# Fitting an antibody Fv to a HigB family toxin

Target, a type II toxin-antitoxin system HigB family toxin from Cyanophyceae: MHLISVGKLIKAAAQYPNTVEIVKNFAKKVENSNWRNLIDVQADYPSAEAVGRFTVFNIKGNRYRLILAIDYESQVASFKYFLNHADYSKDEWKNDPHY

Starting Fv: VH: EVQLQQSGAELVKPGASVKLSCTASGFDDDEPYTHWVKQRPEQGLEWIGRINVLLGTTKYDPKFQGKATITADTSSNTAYLQLSSLTSEDTAVYYCARSDLLEYWGQGTTLTVSS VL: DIVLTQSQKFMSTSVGDRVSVTCKASQNIRDFLAWYQQKPGQSPKALIYSATNRYSGVPDRFTGSGSGTDFTLTISNVQSEDLAEYFCQQSFGGLITFGGGTKLEIK

Predicted structure:
């Protein structure tokens, strides 16, 4: 897939300890994947879930959430948010116009 | 100010290889894709492929598989296009372009393959 | 491969006219279409992204329209500096292809 805003993703992850390499490996996996639907995503990331028009991934267990907008037909994935558990639970990311 | 600076014109013999360069300055790292595009007068613009300069991941148009190799050196903000087994069909202007939408273009590098 | 066809290779017009450059995709690409201008001896310049959105600094006389398979770049009030070749480009499905180009001549 083509991953939009990967630099923003890495910068967002760098605000937290020991996240950058995990996030780079995640981004490589996305770019090397041809996911057709959520089932394909969940084969690689079993805890991934669709929330509205976004797909939410767990990073370092439940410590962080990585939020993508995945367009399966065009094979484009866009980075939206990288949040710790507390900020994710505020649901403010659901105010995104693309949600 | 964003800038893409490409290496100078090349004159090479058939069967050789060449490595063209594209140095980026002033870009935000958020959109780290560098694309390579070939232009011939009768063939128009042909996308060769791209590299994610932060991850090193590449994608190529199938027509350029085995012909082109795209690499990057993050320490110098430079992407490279290597073309192998050169023929007269490789005579073209080669552009680098950046971001996801090919918004910014380098000045082009003229490659001439002549015996 | 997604093929982009620009059916007119050459177009001729006069300053002040309105012209339309067309681009047809071989399959539905939604709005994943861009337009580029290339003046003689210069690199391509990005004009339009996502079929209809002008890049910053692009004059409002350049208008992109269409979706799916049929796309149009319209140049209103053509100026002498609009002498260029115009290319469409698609980015649907992870590969990028260009149209064959349309050369606009100004009388």
């Amino acid at each position: 897939m083509h991953l939009i805003s990967v630099g923003k993703l890495i910068k967002a992850a760098a605000q937290y300890p020991n996240t950058v390499e995990i996030v780079k490996n995640f981004a490589k996996k996305v770019e090397n994947s041809n996911w057709r639907n959520l089932i394909d995503v969940q084969a690689d990331y079993p805890s991934a879930e669709a929330v509205g028009r976004f797909t939410v991934f767990n990073i370092k267990g439940n410590r962080y959430r990585l939020i993508l907008a995945i367009d399966y037909e065009s094979q484009v994935a866009s980075f939206k948010y990288f949040l710790n558990h507390a900020d994710y639970s505020k649901d403010e990311w659901k105010n995104d116009p693309h949600y | 100010e964003v800038q893409l600076q490409q290496s100078g014109a090349e004159l090479v013999k058939p069967g050789a290889s060449v490595k063209l360069s594209c140095t980026a300055s002033g870009f935000d790292d958020d959109e780290p894709y560098t694309h390579w595009v070939k232009q011939r007068p009768e063939q128009g613009l042909e996308w060769i492929g791209r590299i994610n300069v932060l991850l090193g991941t590449t994608k190529y148009d199938p027509k350029f598989q085995g012909k082109a190799t795209i690499t990057a050196d993050t320490s110098s903000n430079t992407a490279y296009l290597q073309l192998s087994s050169l023929t007269s069909e490789d005579t073209a202007v080669y552009y680098c372009a950046r971001s996801d939408l090919l918004e910014y273009w380098g000045q082009g590098t003229t490659l001439t393959v002549s015996s | 491969d997604i093929v982009l066809t620009q059916s007119q290779k050459f177009m001729s017009t006069s300053v002040g006219d309105r012209v339309s450059v067309t681009c047809k995709a071989s399959q539905n690409i939604r709005d994943f279409l861009a337009w580029y201008q290339q003046k003689p001896g210069q690199s391509p310049k990005a004009l339009i992204y996502s079929a209809t959105n002008r890049y910053s600094g692009v004059p409002d006389r350049f208008t992109g329209s269409g979706s799916g398979t049929d796309f149009t770049l319209t140049i209103s009030n053509v100026q002498s500096e609009d002498l260029a070749e115009y290319f469409c480009q698609q980015s649907f499905g992870g590969l990028i292809t260009f149209g064959g180009g349309t050369k606009l001549e100004i009388k």

The site spans the target's N-terminal residues, a helical face carrying K8, K11, K28 and E31, and a turn running from D71 to Q75. The heavy chain covers the N-terminus and helices, while the light chain meets the turn. Numbering is sequential along each chain.

All structures and outcomes here are model predictions, untested by experiment. Each variant is compared with the reference, the best design so far.

## Around the target's N-terminus

Heavy-chain Y33W with N52R scores below the starting design. Heavy-chain R52 forms a salt bridge with target E31, but W33 gives up the tyrosine's hydrogen bonds to E31 and the target's L3 backbone. Contacts between CDR-H1 and the nearby helix also fall away.

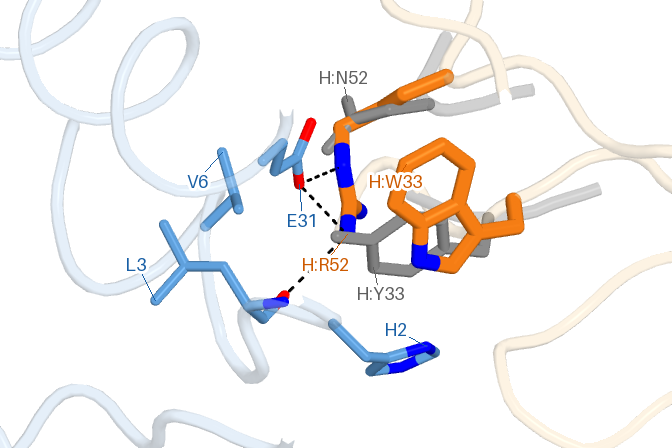
Heavy-chain Y33W and N52R near target H2, L3, V6 and E31, with old side chains gray, new ones orange and target residues blue. Here and below, any dashes link polar atoms that lie close in one sampled model; the text goes by what most predictions agree on, which may be fewer bonds.

Heavy-chain P32D with light-chain G94N is predicted to bind more tightly. The proline only rested against target V6, whereas the aspartate also hydrogen bonds to its backbone. The asparagine reaches target N34 and Q75, adding hydrogen bonds that glycine could not offer. Either may help, and both enter the reference.

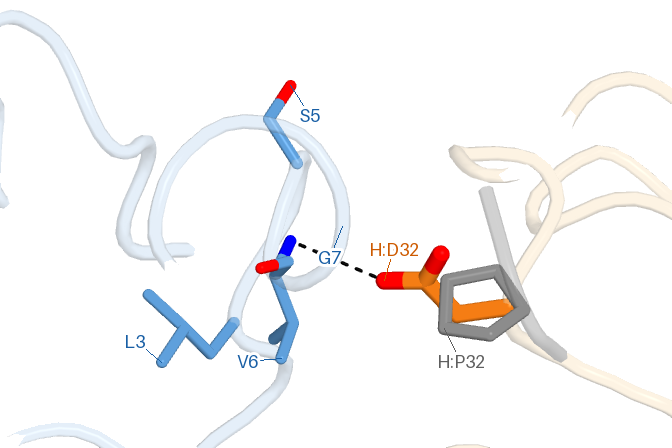
Heavy-chain P32D beside target L3, S5, V6 and G7.

For light-chain R30K with N94R, predicted affinity decreases sharply. The lysine trades a salt bridge with target D71 for one with E73. The arginine merely grazes target N34, losing the asparagine's hydrogen bonds, which suggests that this spot suits a shorter polar group.

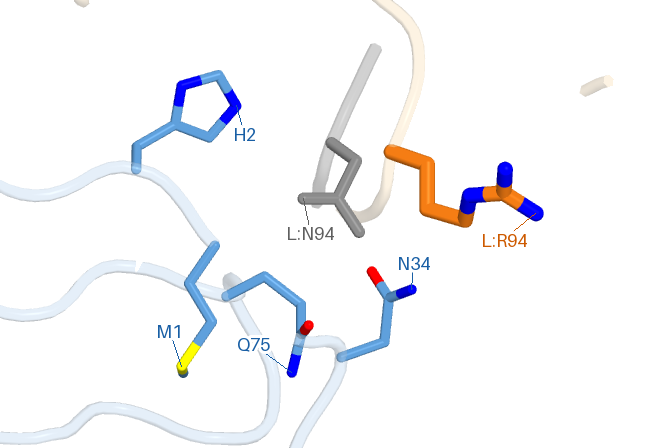
Light-chain N94R near target M1, H2, N34 and Q75.

## Target E31 and its surroundings

Heavy-chain N52K with T57I scores far below the reference. The lysine gains a salt bridge with target E31, while the isoleucine, lacking a hydroxyl, loses threonine's hydrogen bond to it. Heavy-chain D32 and Y33 also lose their bonds to the target backbone, so the long lysine may be crowding its neighbors.

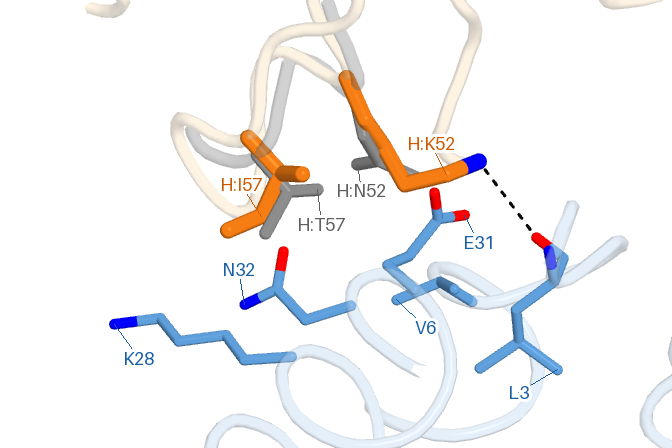
Heavy-chain N52K and T57I among target L3, V6, K28 and E31.

The predicted effect of heavy-chain D32R and T57V with light-chain F32H is strongly negative. Unlike aspartate, the arginine cannot accept a backbone hydrogen bond, and it makes no lasting target contact. The valine stays against target K28 and E31 without bonding to E31, and the histidine loosens the contact with target S74.

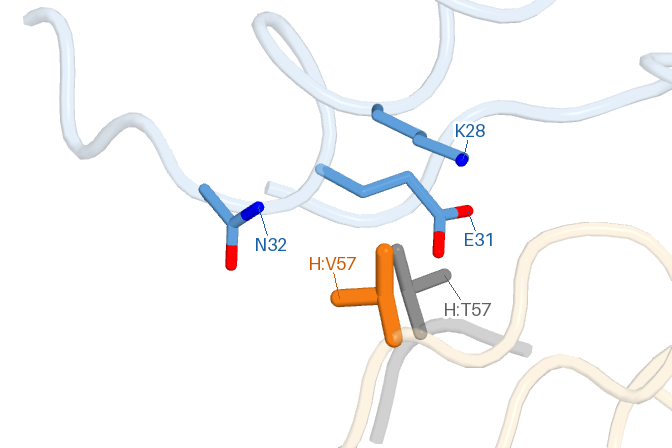
Heavy-chain T57V beside target K28, E31 and N32.

Heavy-chain Y33H with light-chain R30I is much less likely to bind, by the model. The histidine keeps a hydrogen bond to target E31 but loses the one to the L3 backbone. The isoleucine removes a salt bridge with target D71, leaving a nonpolar group beside an acidic patch.

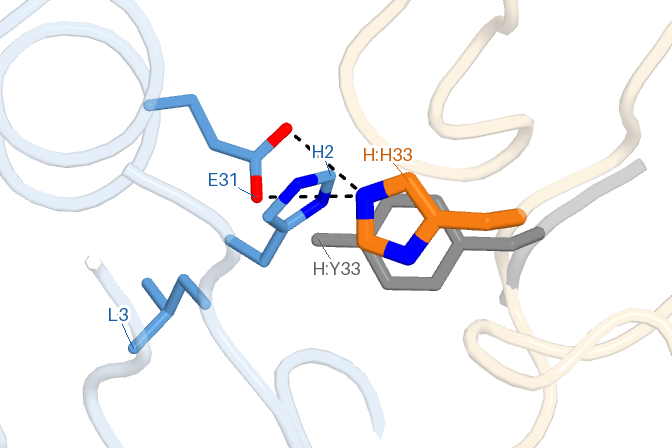
Heavy-chain Y33H near target H2, L3 and E31.

## The acidic turn and the helical face

Light-chain F32L with F92R is predicted to bind far more weakly. The leucine preserves contact with target S74, while the arginine leaves S74 and forms a salt bridge with E73. These modest contact changes do not readily explain so large a drop.

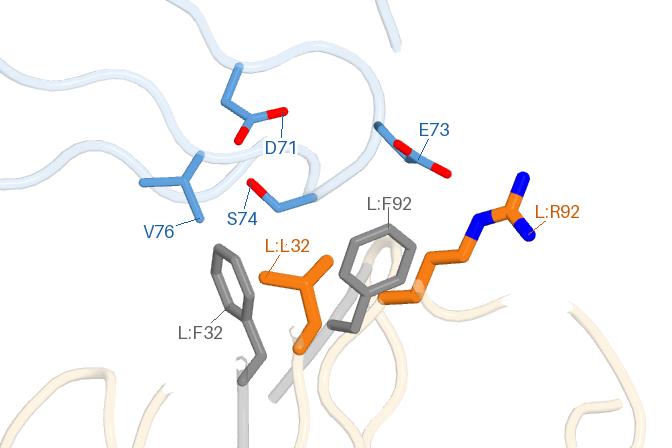
Light-chain F32L and F92R facing target D71, E73, S74 and V76.

Predicted affinity decreases with heavy-chain D30L and light-chain F92Y. The tyrosine adds a hydrogen bond to target E73. The leucine lies along target G7, K8 and K11 but forfeits aspartate's salt bridge with K8, and heavy-chain D29 loses its own with K11. This lysine-rich surface probably prefers acidic partners.

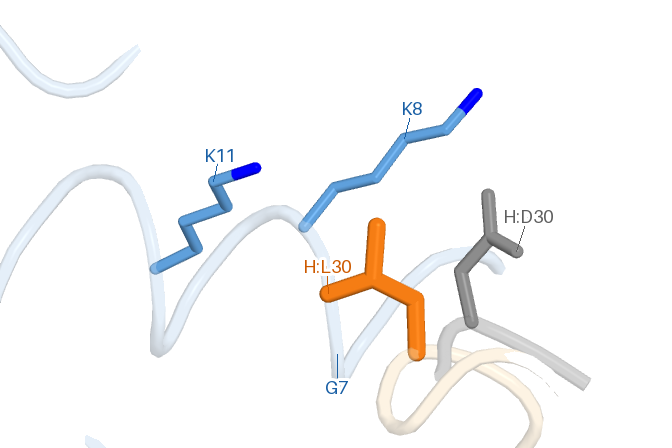
Heavy-chain D30L against target G7, K8 and K11.

Heavy-chain R50E and N52R, together with light-chain G93Y, score far below the reference. Heavy-chain R52 takes over the salt bridge with target E31, but E50 now places a negative charge close to that same glutamate. The tyrosine also loses the backbone hydrogen bond that glycine made with target S74.

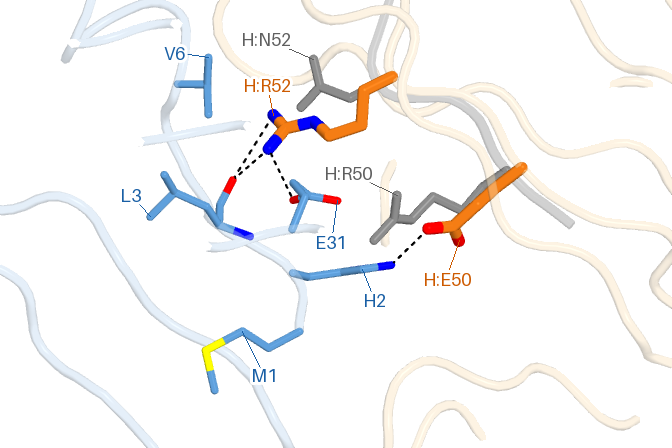
Heavy-chain R50E and N52R around target H2, L3, V6 and E31.

With heavy-chain L54W and light-chain R30K and F92D, the predicted effect is strongly negative. The model cannot place this Fv reliably, so its contacts are unknown. Tryptophan may be too large where leucine met target V6 and I10, and the aspartate could be repelled by target E73.

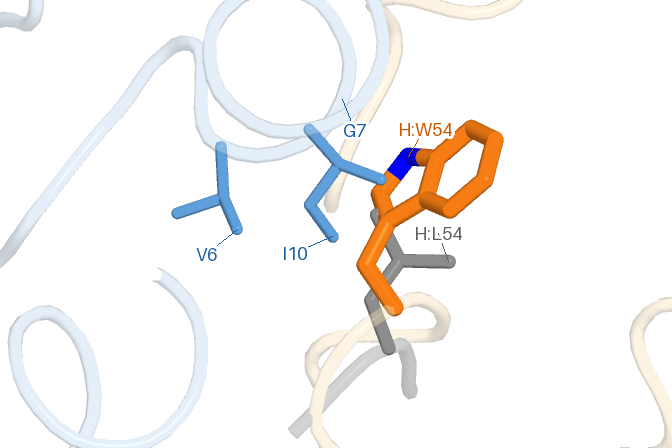
Heavy-chain L54W near target V6, G7 and I10, in an uncertain pose.

Heavy-chain D30N, D32L and N52F make binding much less likely, by the model. Again no dependable binding geometry emerges. Removing the aspartates that bonded to target K8 and the V6 backbone is a plausible cause, as is the added bulk of phenylalanine.

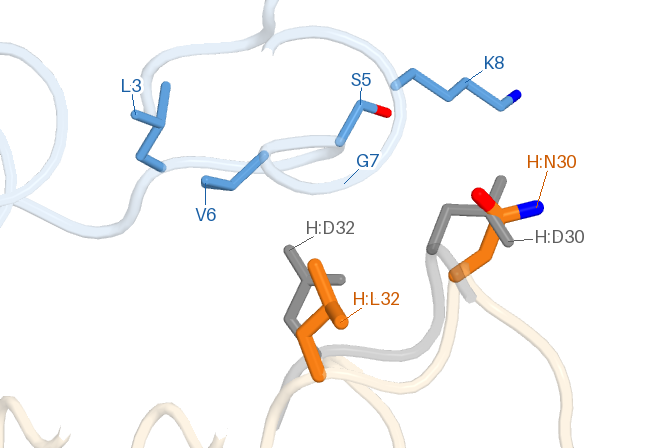
Heavy-chain D30N and D32L near target S5, V6, G7 and K8, in an uncertain pose.

## CDR-H1 and the light-chain loops

Predicted affinity increases with heavy-chain Y33H and light-chain F32R and F92M, and this becomes the reference. The histidine again bonds to target E31 rather than L3, while heavy-chain D32 gains a hydrogen bond to the target's S5 backbone. The arginine still meets target S74, and the methionine E73 and S74, so aromatic rings appear unnecessary there. Y33H scored far below the reference when paired with light-chain R30I, which shows how much the accompanying mutations matter.

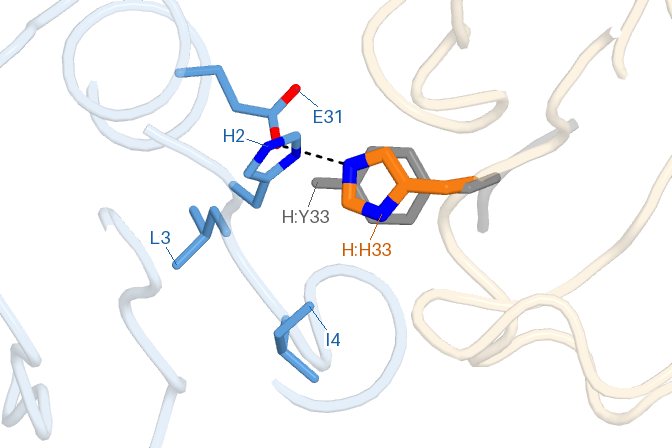
Heavy-chain Y33H beside target H2, L3, I4 and E31.

Restoring three starting residues through heavy-chain D32P and H33Y and light-chain N94G gives a variant predicted to bind much more weakly. The tyrosine regains the target's L3 backbone. However, proline gives up aspartate's hydrogen bonds to the backbone of target S5, V6 and G7, and glycine loses asparagine's bonds to N34 and Q75. Those polar networks probably matter more.

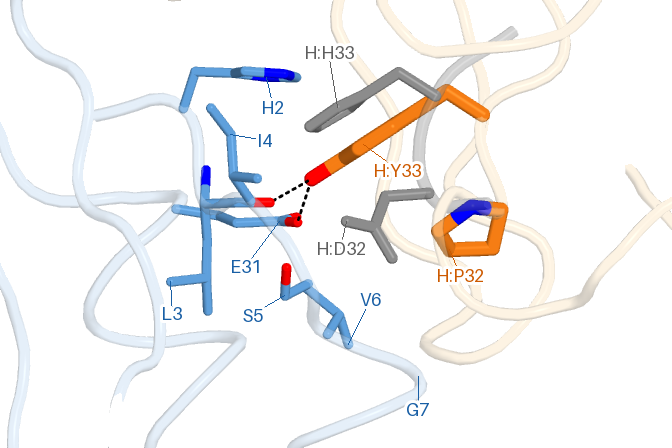
Heavy-chain D32P and H33Y along target H2 to G7, with E31 nearby.

## CDR-H3 and the loops around it

Heavy-chain S99I with E103G scores above the reference and replaces it. Neither position makes a lasting target contact before or after, so any benefit is presumably indirect, perhaps through loop shape. Elsewhere, heavy-chain D29 settles against target G7 and K8 and gains a backbone hydrogen bond with G7.

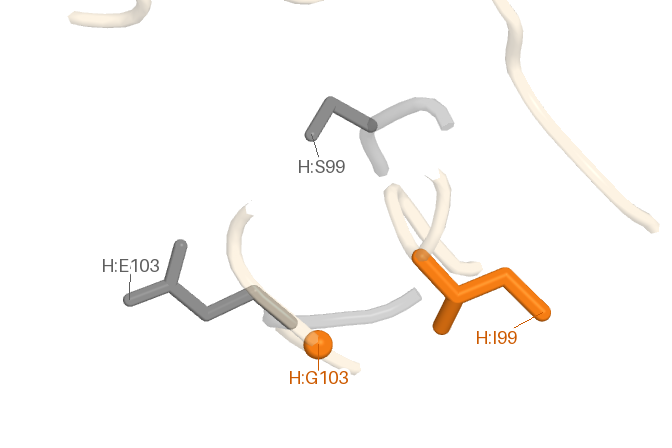
Heavy-chain S99I and E103G, with the old binder laid onto the new pose and no target residue close enough to draw.

The predicted effect of heavy-chain L55S with L101S is strongly negative. Heavy-chain L55 covered target V6, K24, A27, K28 and E31, whereas the small serine reaches only K28. L101 had only brushed target I4, so the lost nonpolar cover at position 55 is the likelier cause.

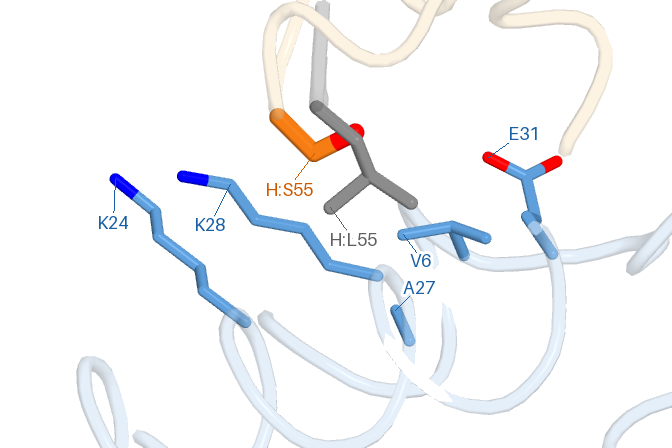
Heavy-chain L55S facing target V6, K24, A27, K28 and E31.

Heavy-chain H33Y with light-chain M92F is predicted to bind more weakly. The phenylalanine meets target E73 and S74 just as methionine did. The tyrosine recovers its bond to the target's L3 backbone, but heavy-chain R50 loses its links to target M1 and E31, possibly displaced by the larger ring.

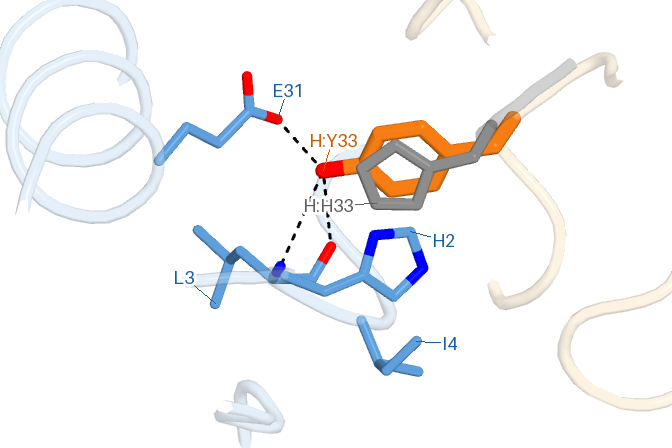
Heavy-chain H33Y near target H2, L3, I4 and E31.

## CDR-H2 and the edge of CDR-H1

Predicted affinity decreases steeply for heavy-chain R50L with N52Y. The arginine tied together target M1, H2 and E31, and leucine holds none of them. The tyrosine fills space by target H2, V6 and E31 and bonds to the L3 backbone, but CDR-H1 loses hydrogen bonds to the target's V6 and G7 backbone.

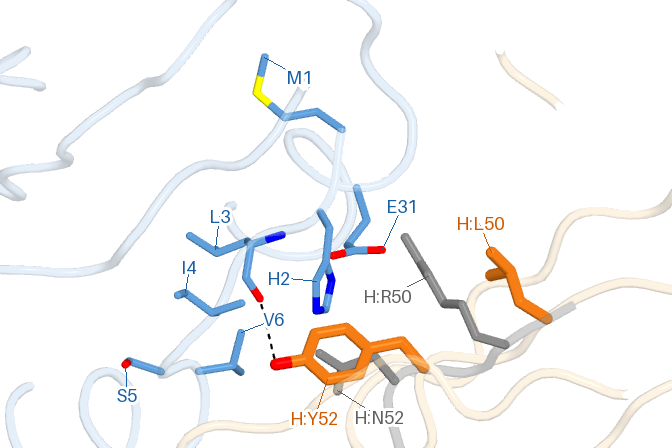
Heavy-chain R50L and N52Y among target M1, H2, L3, V6 and E31.

Heavy-chain D29E, T57V and K59L score about level with the reference, which stays in place. The glutamate keeps the salt bridge with target K11, and position 59 remains peripheral. Valine loses the hydrogen bond to target E31, but heavy-chain N52 gains one, perhaps compensating.

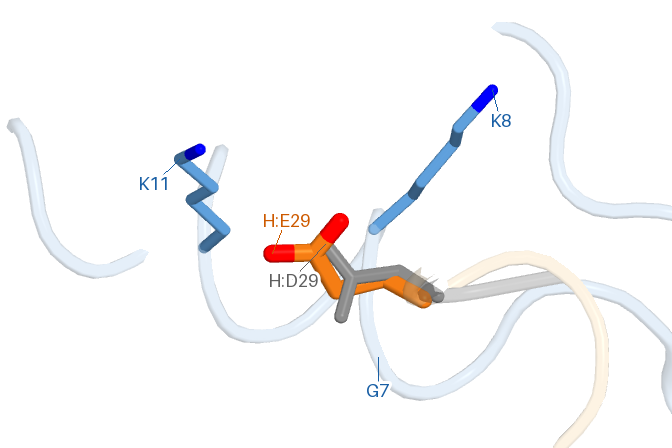
Heavy-chain D29E beside target G7, K8 and K11.

## What this target wants

The best design carries heavy-chain P32D, Y33H, S99I and E103G and light-chain F32R, F92M and G94N. It scores far above the start, with a confidently predicted interface.

Final Fv: VH: EVQLQQSGAELVKPGASVKLSCTASGFDDDEDHTHWVKQRPEQGLEWIGRINVLLGTTKYDPKFQGKATITADTSSNTAYLQLSSLTSEDTAVYYCARIDLLGYWGQGTTLTVSS VL: DIVLTQSQKFMSTSVGDRVSVTCKASQNIRDRLAWYQQKPGQSPKALIYSATNRYSGVPDRFTGSGSGTDFTLTISNVQSEDLAEYFCQQSMGNLITFGGGTKLEIK

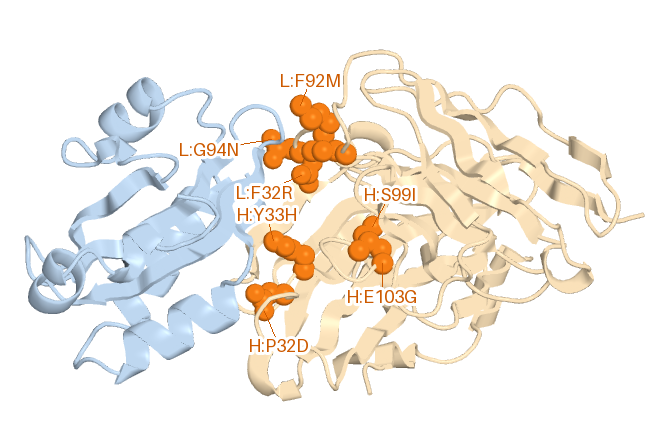
The final complex, with the target pale blue, the binder pale orange and side chains that differ from the start as orange spheres.

Every variant combines mutations, so preferences at single positions are inferences. On the heavy chain, the predictions favor acids at 29 and 30 for target K11 and K8, and aspartate at 32 for the backbone of V6 and G7. Target E31 is best served by heavy-chain R50 and H33, with a hydrogen bond from either T57 or N52. Leucines at heavy-chain 54 and 55 cover the nonpolar surface around target V6, I10 and A27, while I99 and G103, as a pair, seem to help indirectly.

On the light chain, the predictions favor R30 for target D71 and E73, R32 and M92 against the turn, G93 for the backbone of S74, and N94 for N34 and Q75.

They weigh against long or aromatic side chains at heavy-chain 52, an acid facing target E31, and shrinking heavy-chain L55. A new salt bridge or hydrogen bond is no guarantee of a predicted gain, especially when existing ones are lost alongside it.